A minibinder against a Paenibacillus nucleotidyltransferase family protein

The surface that this binder covered was a patch of strands and adjoining loops on a nucleotidyltransferase family protein from Paenibacillus, where prolines and alanines lay among charged side chains. The binder, 72 residues long, set its first two helices against it. Every structure and binding outcome here was predicted by computer, and none was measured.

The target sequence was: MTLKLELESVRLLARRLDEAGIGYASGGSGLLYSLGLSEQVHDWDVTTDAPYEQVAAVLCGLPWAASPCGDYPFASSYRLTIADERLPIDVIGQFAIHSGTGICRLPAFVSTDWLGIRMGSPEVWAAAYTLMGRETKAELLLSYLERSGADRDAVQRLLSEPLPEPLRSRLLRLV

The starting binder was: SRMARQVNHLAQFLTNFAEQQGISEEQPKSAIRYFKRQLARLADEGATEEQLQFLRDVEERGLKVFEEALAQ

The predicted pose of the binder on its target:
């Protein structure tokens, strides 16, 4: 059941990044899935704070290419795609999103290890989804954090970014 | 538009992939299967015939590059 996802490419990427000592964290719908908050996973998002050249170097032999970073509000430094017919992977380098008052940088914090895959911060992705205007997914994560507790350090790091006031207030209430 | 961005994204993926060195025989097959699935999705989501033909032209160019590289 939890194995209905075709994780072969994700696990291969994870292994190569680990072997190279490159920090990464899986986010997006994969993170929601790992927390039991959603069952829909059509692609796999990975963030990393590492430079493009370091990440590209571990992808030798895989069917990958650089892709556009995305239009406003995305402000990340780079994006690449690893082709997989069933579960393509997007790697987002130096993840960042415009807030209207500035650029919010969204670190690749690791929260847990799930099936050998580094999973990202629910706090960071709650902020990311809010900044993207994806309110339903943001609320799934915020409600989860209210029930289970938030990582104080992750929240404090996010509060150093130019967050919109409603998001800032909501994060403050978690700690 | 969102559709235009997605068409450009897909085209750019295959173009960039075809320009990479060190491609093995299996990589192009995987990339083409991915490309075809995404092309079909964009068609279902309302891509115009002009956009679909553009993507088919990108696919044709990519396939020629792969065939030439593998023939060596």
């Amino acid at each position: 059941m939890t194995l209905k996802l075709e994780l072969e490419s994700v696990r291969l990427l994870a292994r190569r990044l680990d072997e190279a000592g490159i920090g990464y964290a899986s986010g997006g719908s994969g993170l929601l899935y790992s927390l039991g908050l959603s069952e829909q996973v059509h692609d796999w998002d990975v963030t990393t704070d590492a430079p493009y050249e370091q990440v590209a170097a571990v992808l030798c032999g895989l069917p990958w290419a650089a892709s556009p970073c995305g239009d406003y509000p995305f402000a990340s430094s780079y994006r690449l795609t690893i082709a997989d017919e069933r579960l393509p992977i997007d790697v987002i380098g130096q993840f960042a999103i415009h807030s209207g008052t500035g650029i919010c940088r969204l670190p690749a914090f690791v929260s847990t290890d799930w099936l050998g895959i580094r999973m990202g911060s629910p706090e960071v992705w709650a902020a990311a989804y809010t900044l993207m205007g994806r309110e339903t997914k943001a609320e799934l994560l915020l409600s989860y954090l209210e029930r289970s507790g938030a990582d104080r350090d992750a929240v404090q790091r996010l509060l150093s970014e130019p967050l919109p006031e409603p998001l800032r207030s909501r994060l403050l209430r978690l700690v | 538009s969102r559709m235009a961005r997605q068409v450009n994204h897909l085209a750019q993926f295959l173009t960039n992939f075809a320009e990479q060195q060190g491609i093995s025989e299996e990589q192009p097959k995987s990339a083409i299967r991915y490309f075809k699935r995404q092309l079909a999705r964009l068609a279902d989501e309302g891509a115009t015939e002009e956009q679909l033909q553009f993507l088919r032209d990108v696919e044709e160019r990519g396939l020629k590059v792969f065939e030439e590289a593998l023939a060596q």

We began by changing glutamine 27 to isoleucine, in the binder's second helix, where the glutamine lay against the target's Gly61 and Leu62. In terms of predicted binding, this was a step backward from the starting design. No reliable placement emerged. A branched, nonpolar side chain may have suited this loop less well than a flexible amide.

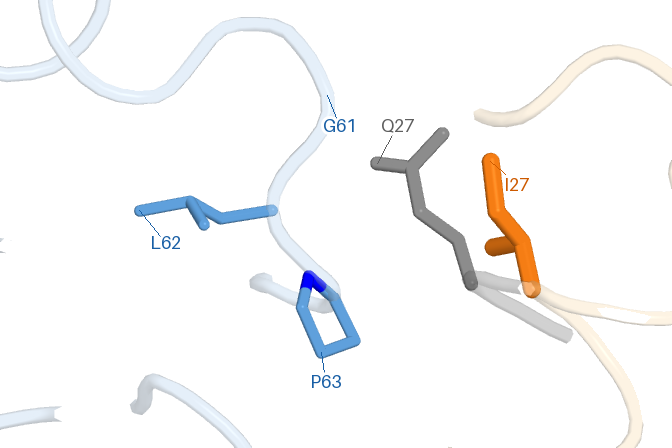
Glutamine 27 to isoleucine beside Gly61, Leu62 and Pro63, with the old side chain gray, the new one orange and the target's residues blue. Here and below, any dashes link polar atoms that lie close in one sampled model; the text goes by what most predictions agree on, which may be fewer bonds.

The next step changed glutamine 6 to arginine, at a first-helix position with no lasting target contact. The change improved predicted binding and gave a new running best. Arg6 made no lasting contact either. Elsewhere, the binder's Tyr34 and Arg41 reached the target's Asp84 and His42, while its Gln20 and Arg37 stopped resting on Trp64 and Glu85. Any benefit was presumably indirect.

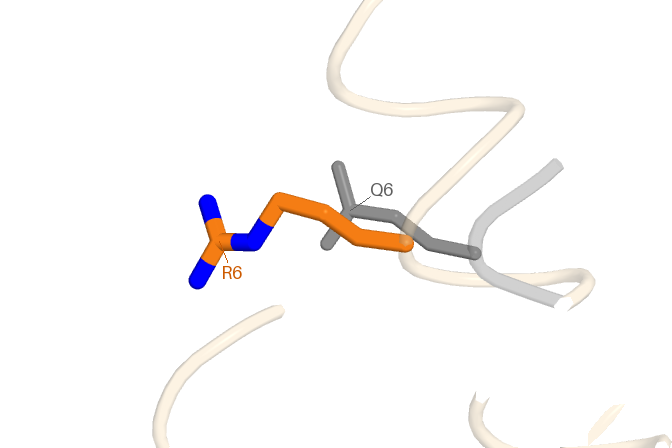
Glutamine 6 to arginine, with no target residue near enough to draw.

With Arg6 in place, we changed arginine 5 to lysine and tyrosine 34 to asparagine. The arginine had touched the target's Asp71, and the tyrosine had covered Thr81, Ala83, Asp84 and Pro88. Compared with the running best, the pair was predicted to reduce affinity sharply. The binder could not be placed with any certainty. Asparagine was plausibly too short and polar for that patch, though the lysine may also have contributed.

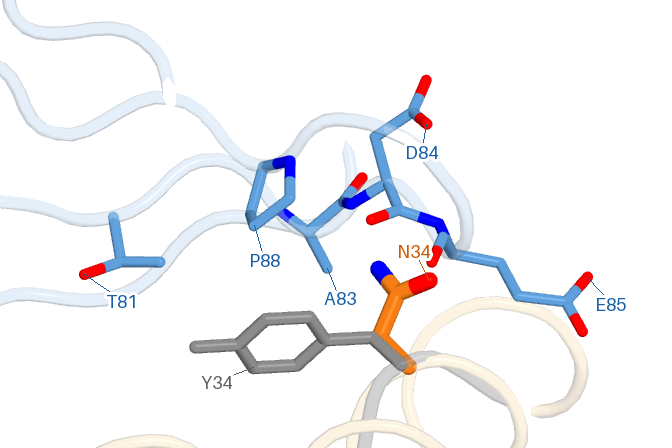
Tyrosine 34 to asparagine, overlaid on the earlier pose near Thr81, Ala83, Asp84, Glu85 and Pro88.

Then came arginine 5 to proline, replacing the first-helix side chain that met the target's Asp71. The modelled binder now bound less readily. Pro5 had no persistent partner, and new contacts elsewhere did not compensate. Proline carries no charge to complement an aspartate and lacks the backbone hydrogen that helices use, so either could have mattered.

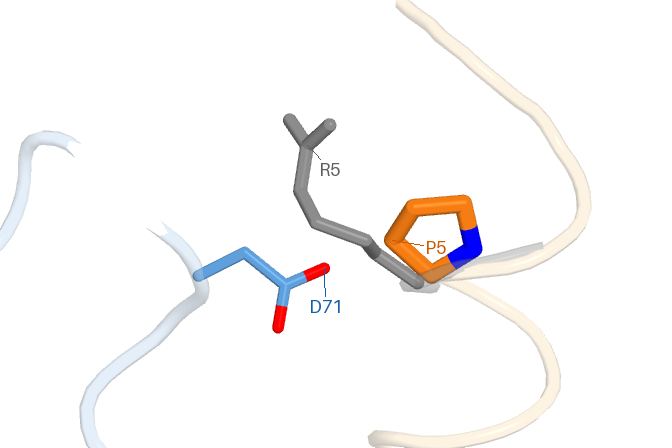
Arginine 5 to proline beside Asp71.

We next changed tyrosine 34 to phenylalanine, removing the hydroxyl from the ring that covered the target's Thr81, Ala83, Asp84 and Pro88. The expected effect on affinity was detrimental. Phe34 kept Ala83 and Pro88 but lost Thr81 and Asp84, suggesting that reach toward the polar edge of this patch mattered.

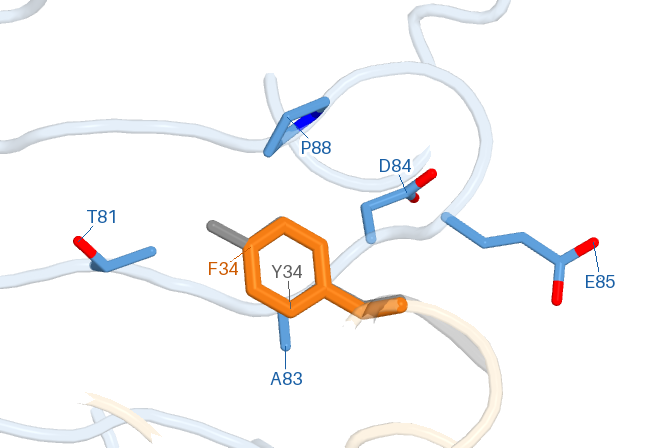
Tyrosine 34 to phenylalanine among Thr81, Ala83, Asp84, Glu85 and Pro88.

Another step combined isoleucine 23 to glycine with tyrosine 34 to phenylalanine. The isoleucine sat in a binder loop without a regular target partner, while the tyrosine spanned the same patch as before. Predicted binding showed a loss relative to the running best. Gly23 stayed clear of the target, and Phe34 again met only Ala83 and Pro88. The glycine offered no apparent rescue.

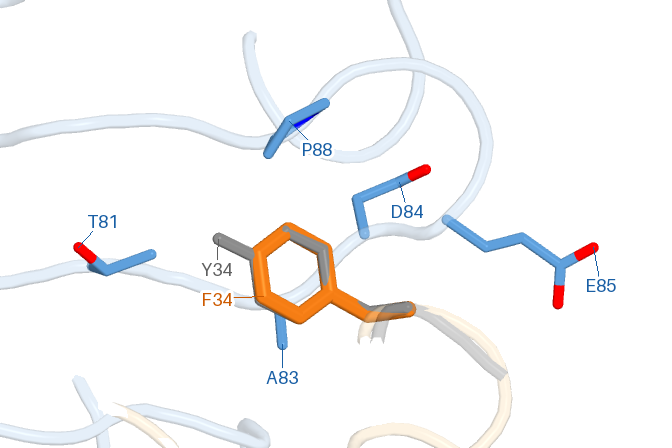
Tyrosine 34 to phenylalanine in the paired variant, near Thr81, Ala83, Asp84, Glu85 and Pro88.

We then changed glutamine 20 to lysine and tyrosine 34 to methionine. The glutamine, in the binder's loop, had hydrogen-bonded to the backbone of the target's Trp64, and the tyrosine still lay between Thr81 and Pro88. For predicted binding, this was an improvement over the running best, and both changes were kept. Lys20 preserved the hydrogen bond, Met34 touched Ala83, Asp84 and Pro88, and the binder's Arg37 settled against Glu85 and Arg86. Flexible methionine may have followed the surface better than phenylalanine, but neither change could be credited alone.

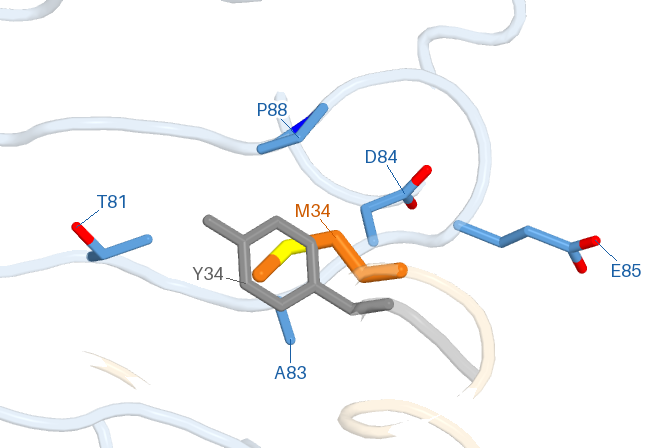
Tyrosine 34 to methionine among Thr81, Ala83, Asp84, Glu85 and Pro88.

On that design, we changed arginine 37 to histidine and alanine 40 to glutamate, both in the second helix. The arginine had lain along the target's Glu85 and Arg86, and the alanine had no consistent contact. Together they greatly weakened predicted binding. No dependable pose was found. Removing a positive charge and adding a negative one may have been unfavorable near this acidic loop.

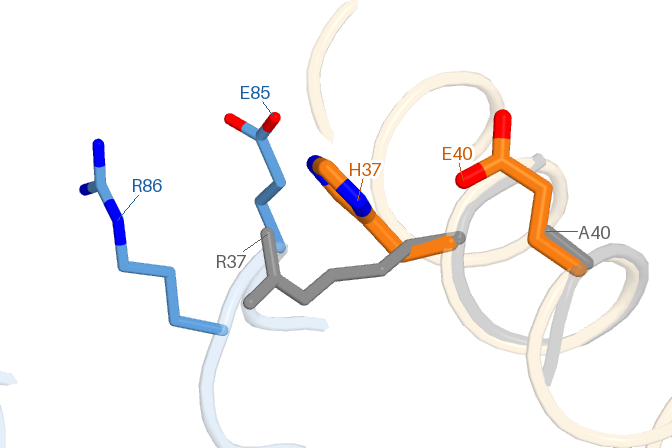
Arginine 37 to histidine and alanine 40 to glutamate, overlaid on the earlier pose near Glu85 and Arg86.

We also tried arginine 37 to histidine alone, replacing a side chain that met the target's Glu85 but brought its charge close to Arg86. Against the running best, this was predicted to lower affinity substantially. The binder shifted, and His37 retained only Glu85. Arginine's length and charge apparently outweighed any repulsion, and the glutamate at position 40 was not needed for a large loss.

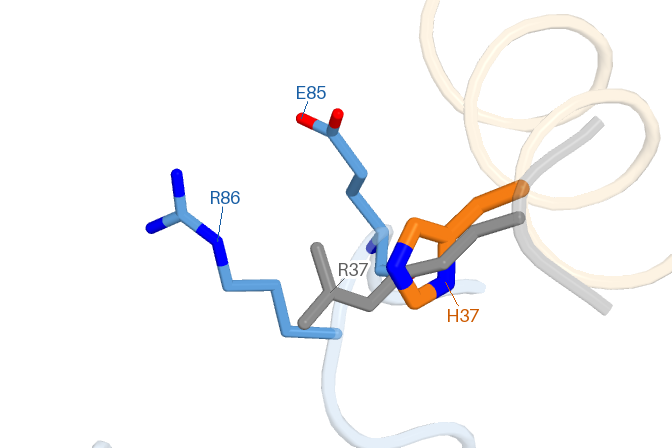
Arginine 37 to histidine beside Glu85 and Arg86.

One position along, we changed glutamine 38 to leucine, where the glutamine had rested on the target's Pro88. With leucine there, the binder was expected to bind far less readily. Its placement became uncertain. Leucine ordinarily sits well against proline, so the old contact did not explain the loss.

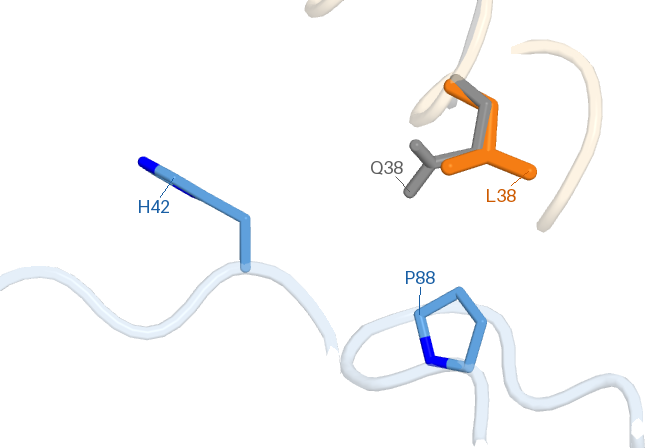
Glutamine 38 to leucine, overlaid on the earlier pose near His42 and Pro88.

In the first helix, we changed phenylalanine 17 to valine, replacing a ring that leaned on the target's Pro63. The computed effect on affinity was strongly detrimental. The binder adopted another pose, with Val17 merely grazing the target's Gly36. Aromatic rings pair well with proline, and valine was probably too small to hold that anchor.

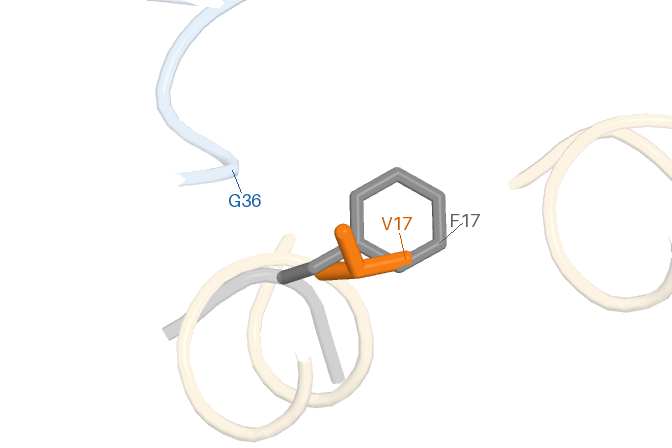
Phenylalanine 17 to valine near Gly36, with the old binder superimposed on the variant.

The following step changed arginine 33 to tyrosine. This second-helix arginine had lain against the target's Glu85 and formed a salt bridge with it. The predicted result for binding was a loss relative to the running best. The binder sat differently, with Tyr33 against the target's Lys4. A neutral ring presumably could not replace the attraction to the glutamate.

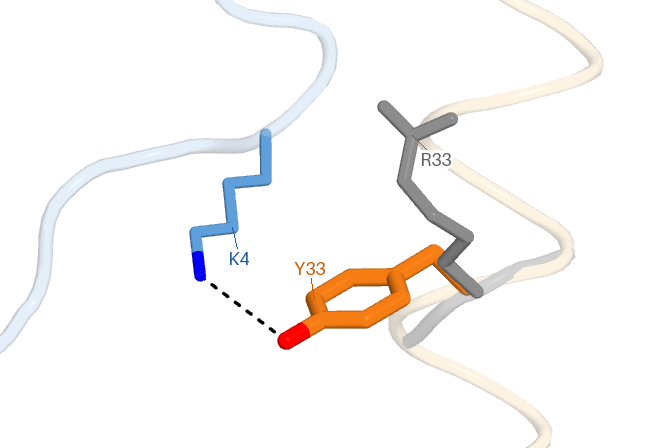
Arginine 33 to tyrosine near Lys4, with the old binder superimposed on the variant.

We tried arginine 33 to glutamine as well, again replacing the partner of the target's Glu85. In predicted binding, this was a long step backward. The pose changed, and Gln33 found no stable contact. Since both neutral replacements displaced the binder, a long, positive side chain seemed to help position it.

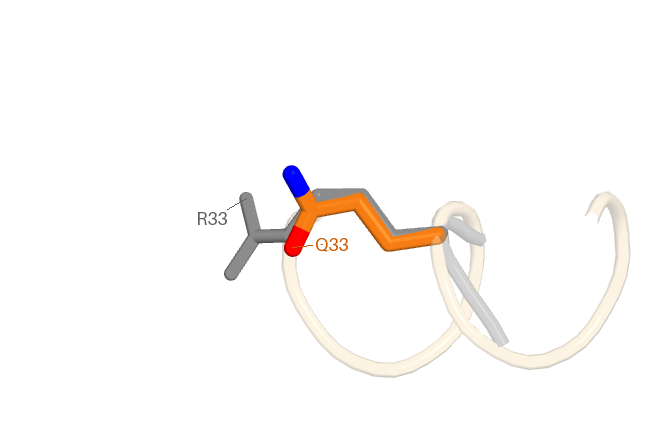
Arginine 33 to glutamine, with the old binder superimposed on the variant and no target residue near enough to draw.

Next we paired glutamine 21 to histidine with methionine 34 to phenylalanine. The glutamine was a loop residue without a lasting target contact, and the methionine touched the target's Ala83, Asp84 and Pro88. The pair markedly weakened predicted binding. No trustworthy pose emerged. This agreed with the earlier phenylalanine results, although the histidine's share remained unknown.

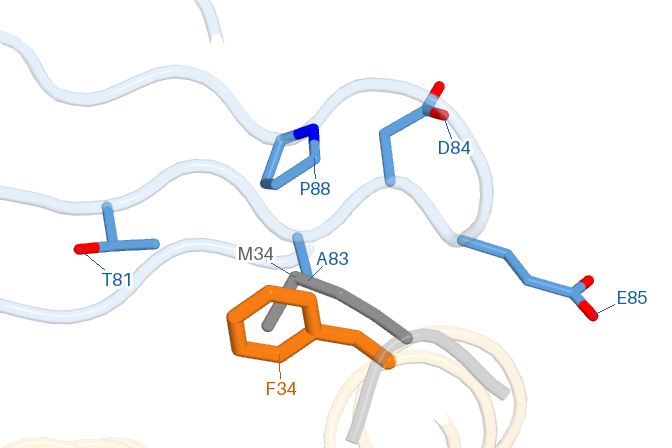
Methionine 34 to phenylalanine among Thr81, Ala83, Asp84, Glu85 and Pro88.

We then changed phenylalanine 13 to leucine, where the first-helix ring had covered the target's Trp64, Ala65, Thr81 and Ala83. Compared with the running best, this was predicted to enhance affinity, and it was kept. Leu13 met Ser67 and Thr81, while the binder's Phe17 gained Ala83 and its Met34 gained Thr81. Hydrogen bonds from the binder's His9 and Gln27 were lost, as was Arg33's salt bridge. The smaller side chain may have let its neighbors settle onto the strands, outweighing those losses.

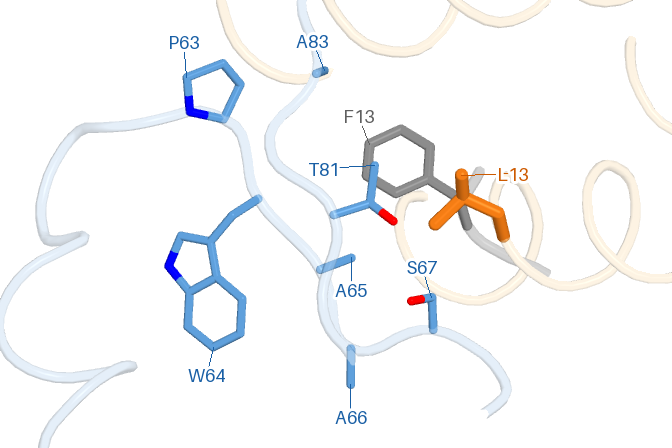
Phenylalanine 13 to leucine among Pro63, Trp64, Ala65, Ala66, Ser67, Thr81 and Ala83.

That design was the best overall, carrying Arg6, Leu13, Lys20 and Met34. Its interface was modelled confidently, and it was predicted to bind far better than the start.

Its sequence was: SRMARRVNHLAQLLTNFAEKQGISEEQPKSAIRMFKRQLARLADEGATEEQLQFLRDVEERGLKVFEEALAQ

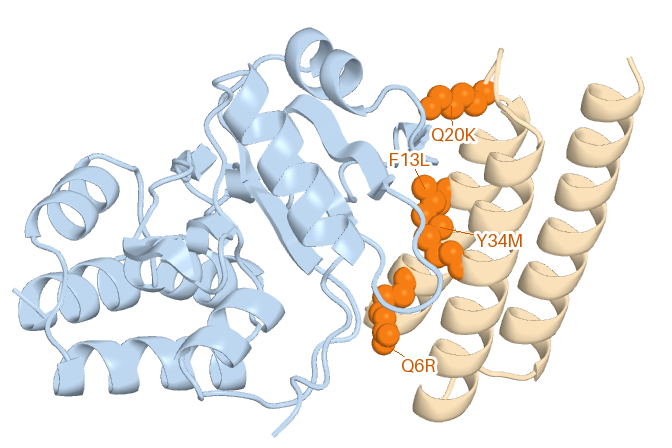
The final complex, with the target pale blue, the binder pale orange and side chains differing from the start as orange spheres.

For this target, the predictions favored a nonpolar center of carefully matched sizes. That meant a large ring at binder position 17 over the target's Pro63, Trp64, Ala65 and Ala83, a smaller leucine at 13 against Ser67 and Thr81, and a long side chain at 34 spanning Thr81, Ala83, Asp84 and Pro88. Methionine served there, though its gain came together with Lys20. Around the center, the binder's Asn16 and Lys20 hydrogen-bonded to the target backbone at Ala66 and Trp64.

The predictions also favored arginines at binder positions 33 and 37 beside the target's Glu85, even without a persistent salt bridge, and arginine at 6 for reasons the contacts left unclear. They argued against shrinking Phe17, removing the charge at 33 or 37, putting phenylalanine at 34 or proline at 5, and trading the glutamines at 27 and 38 for branched, nonpolar side chains.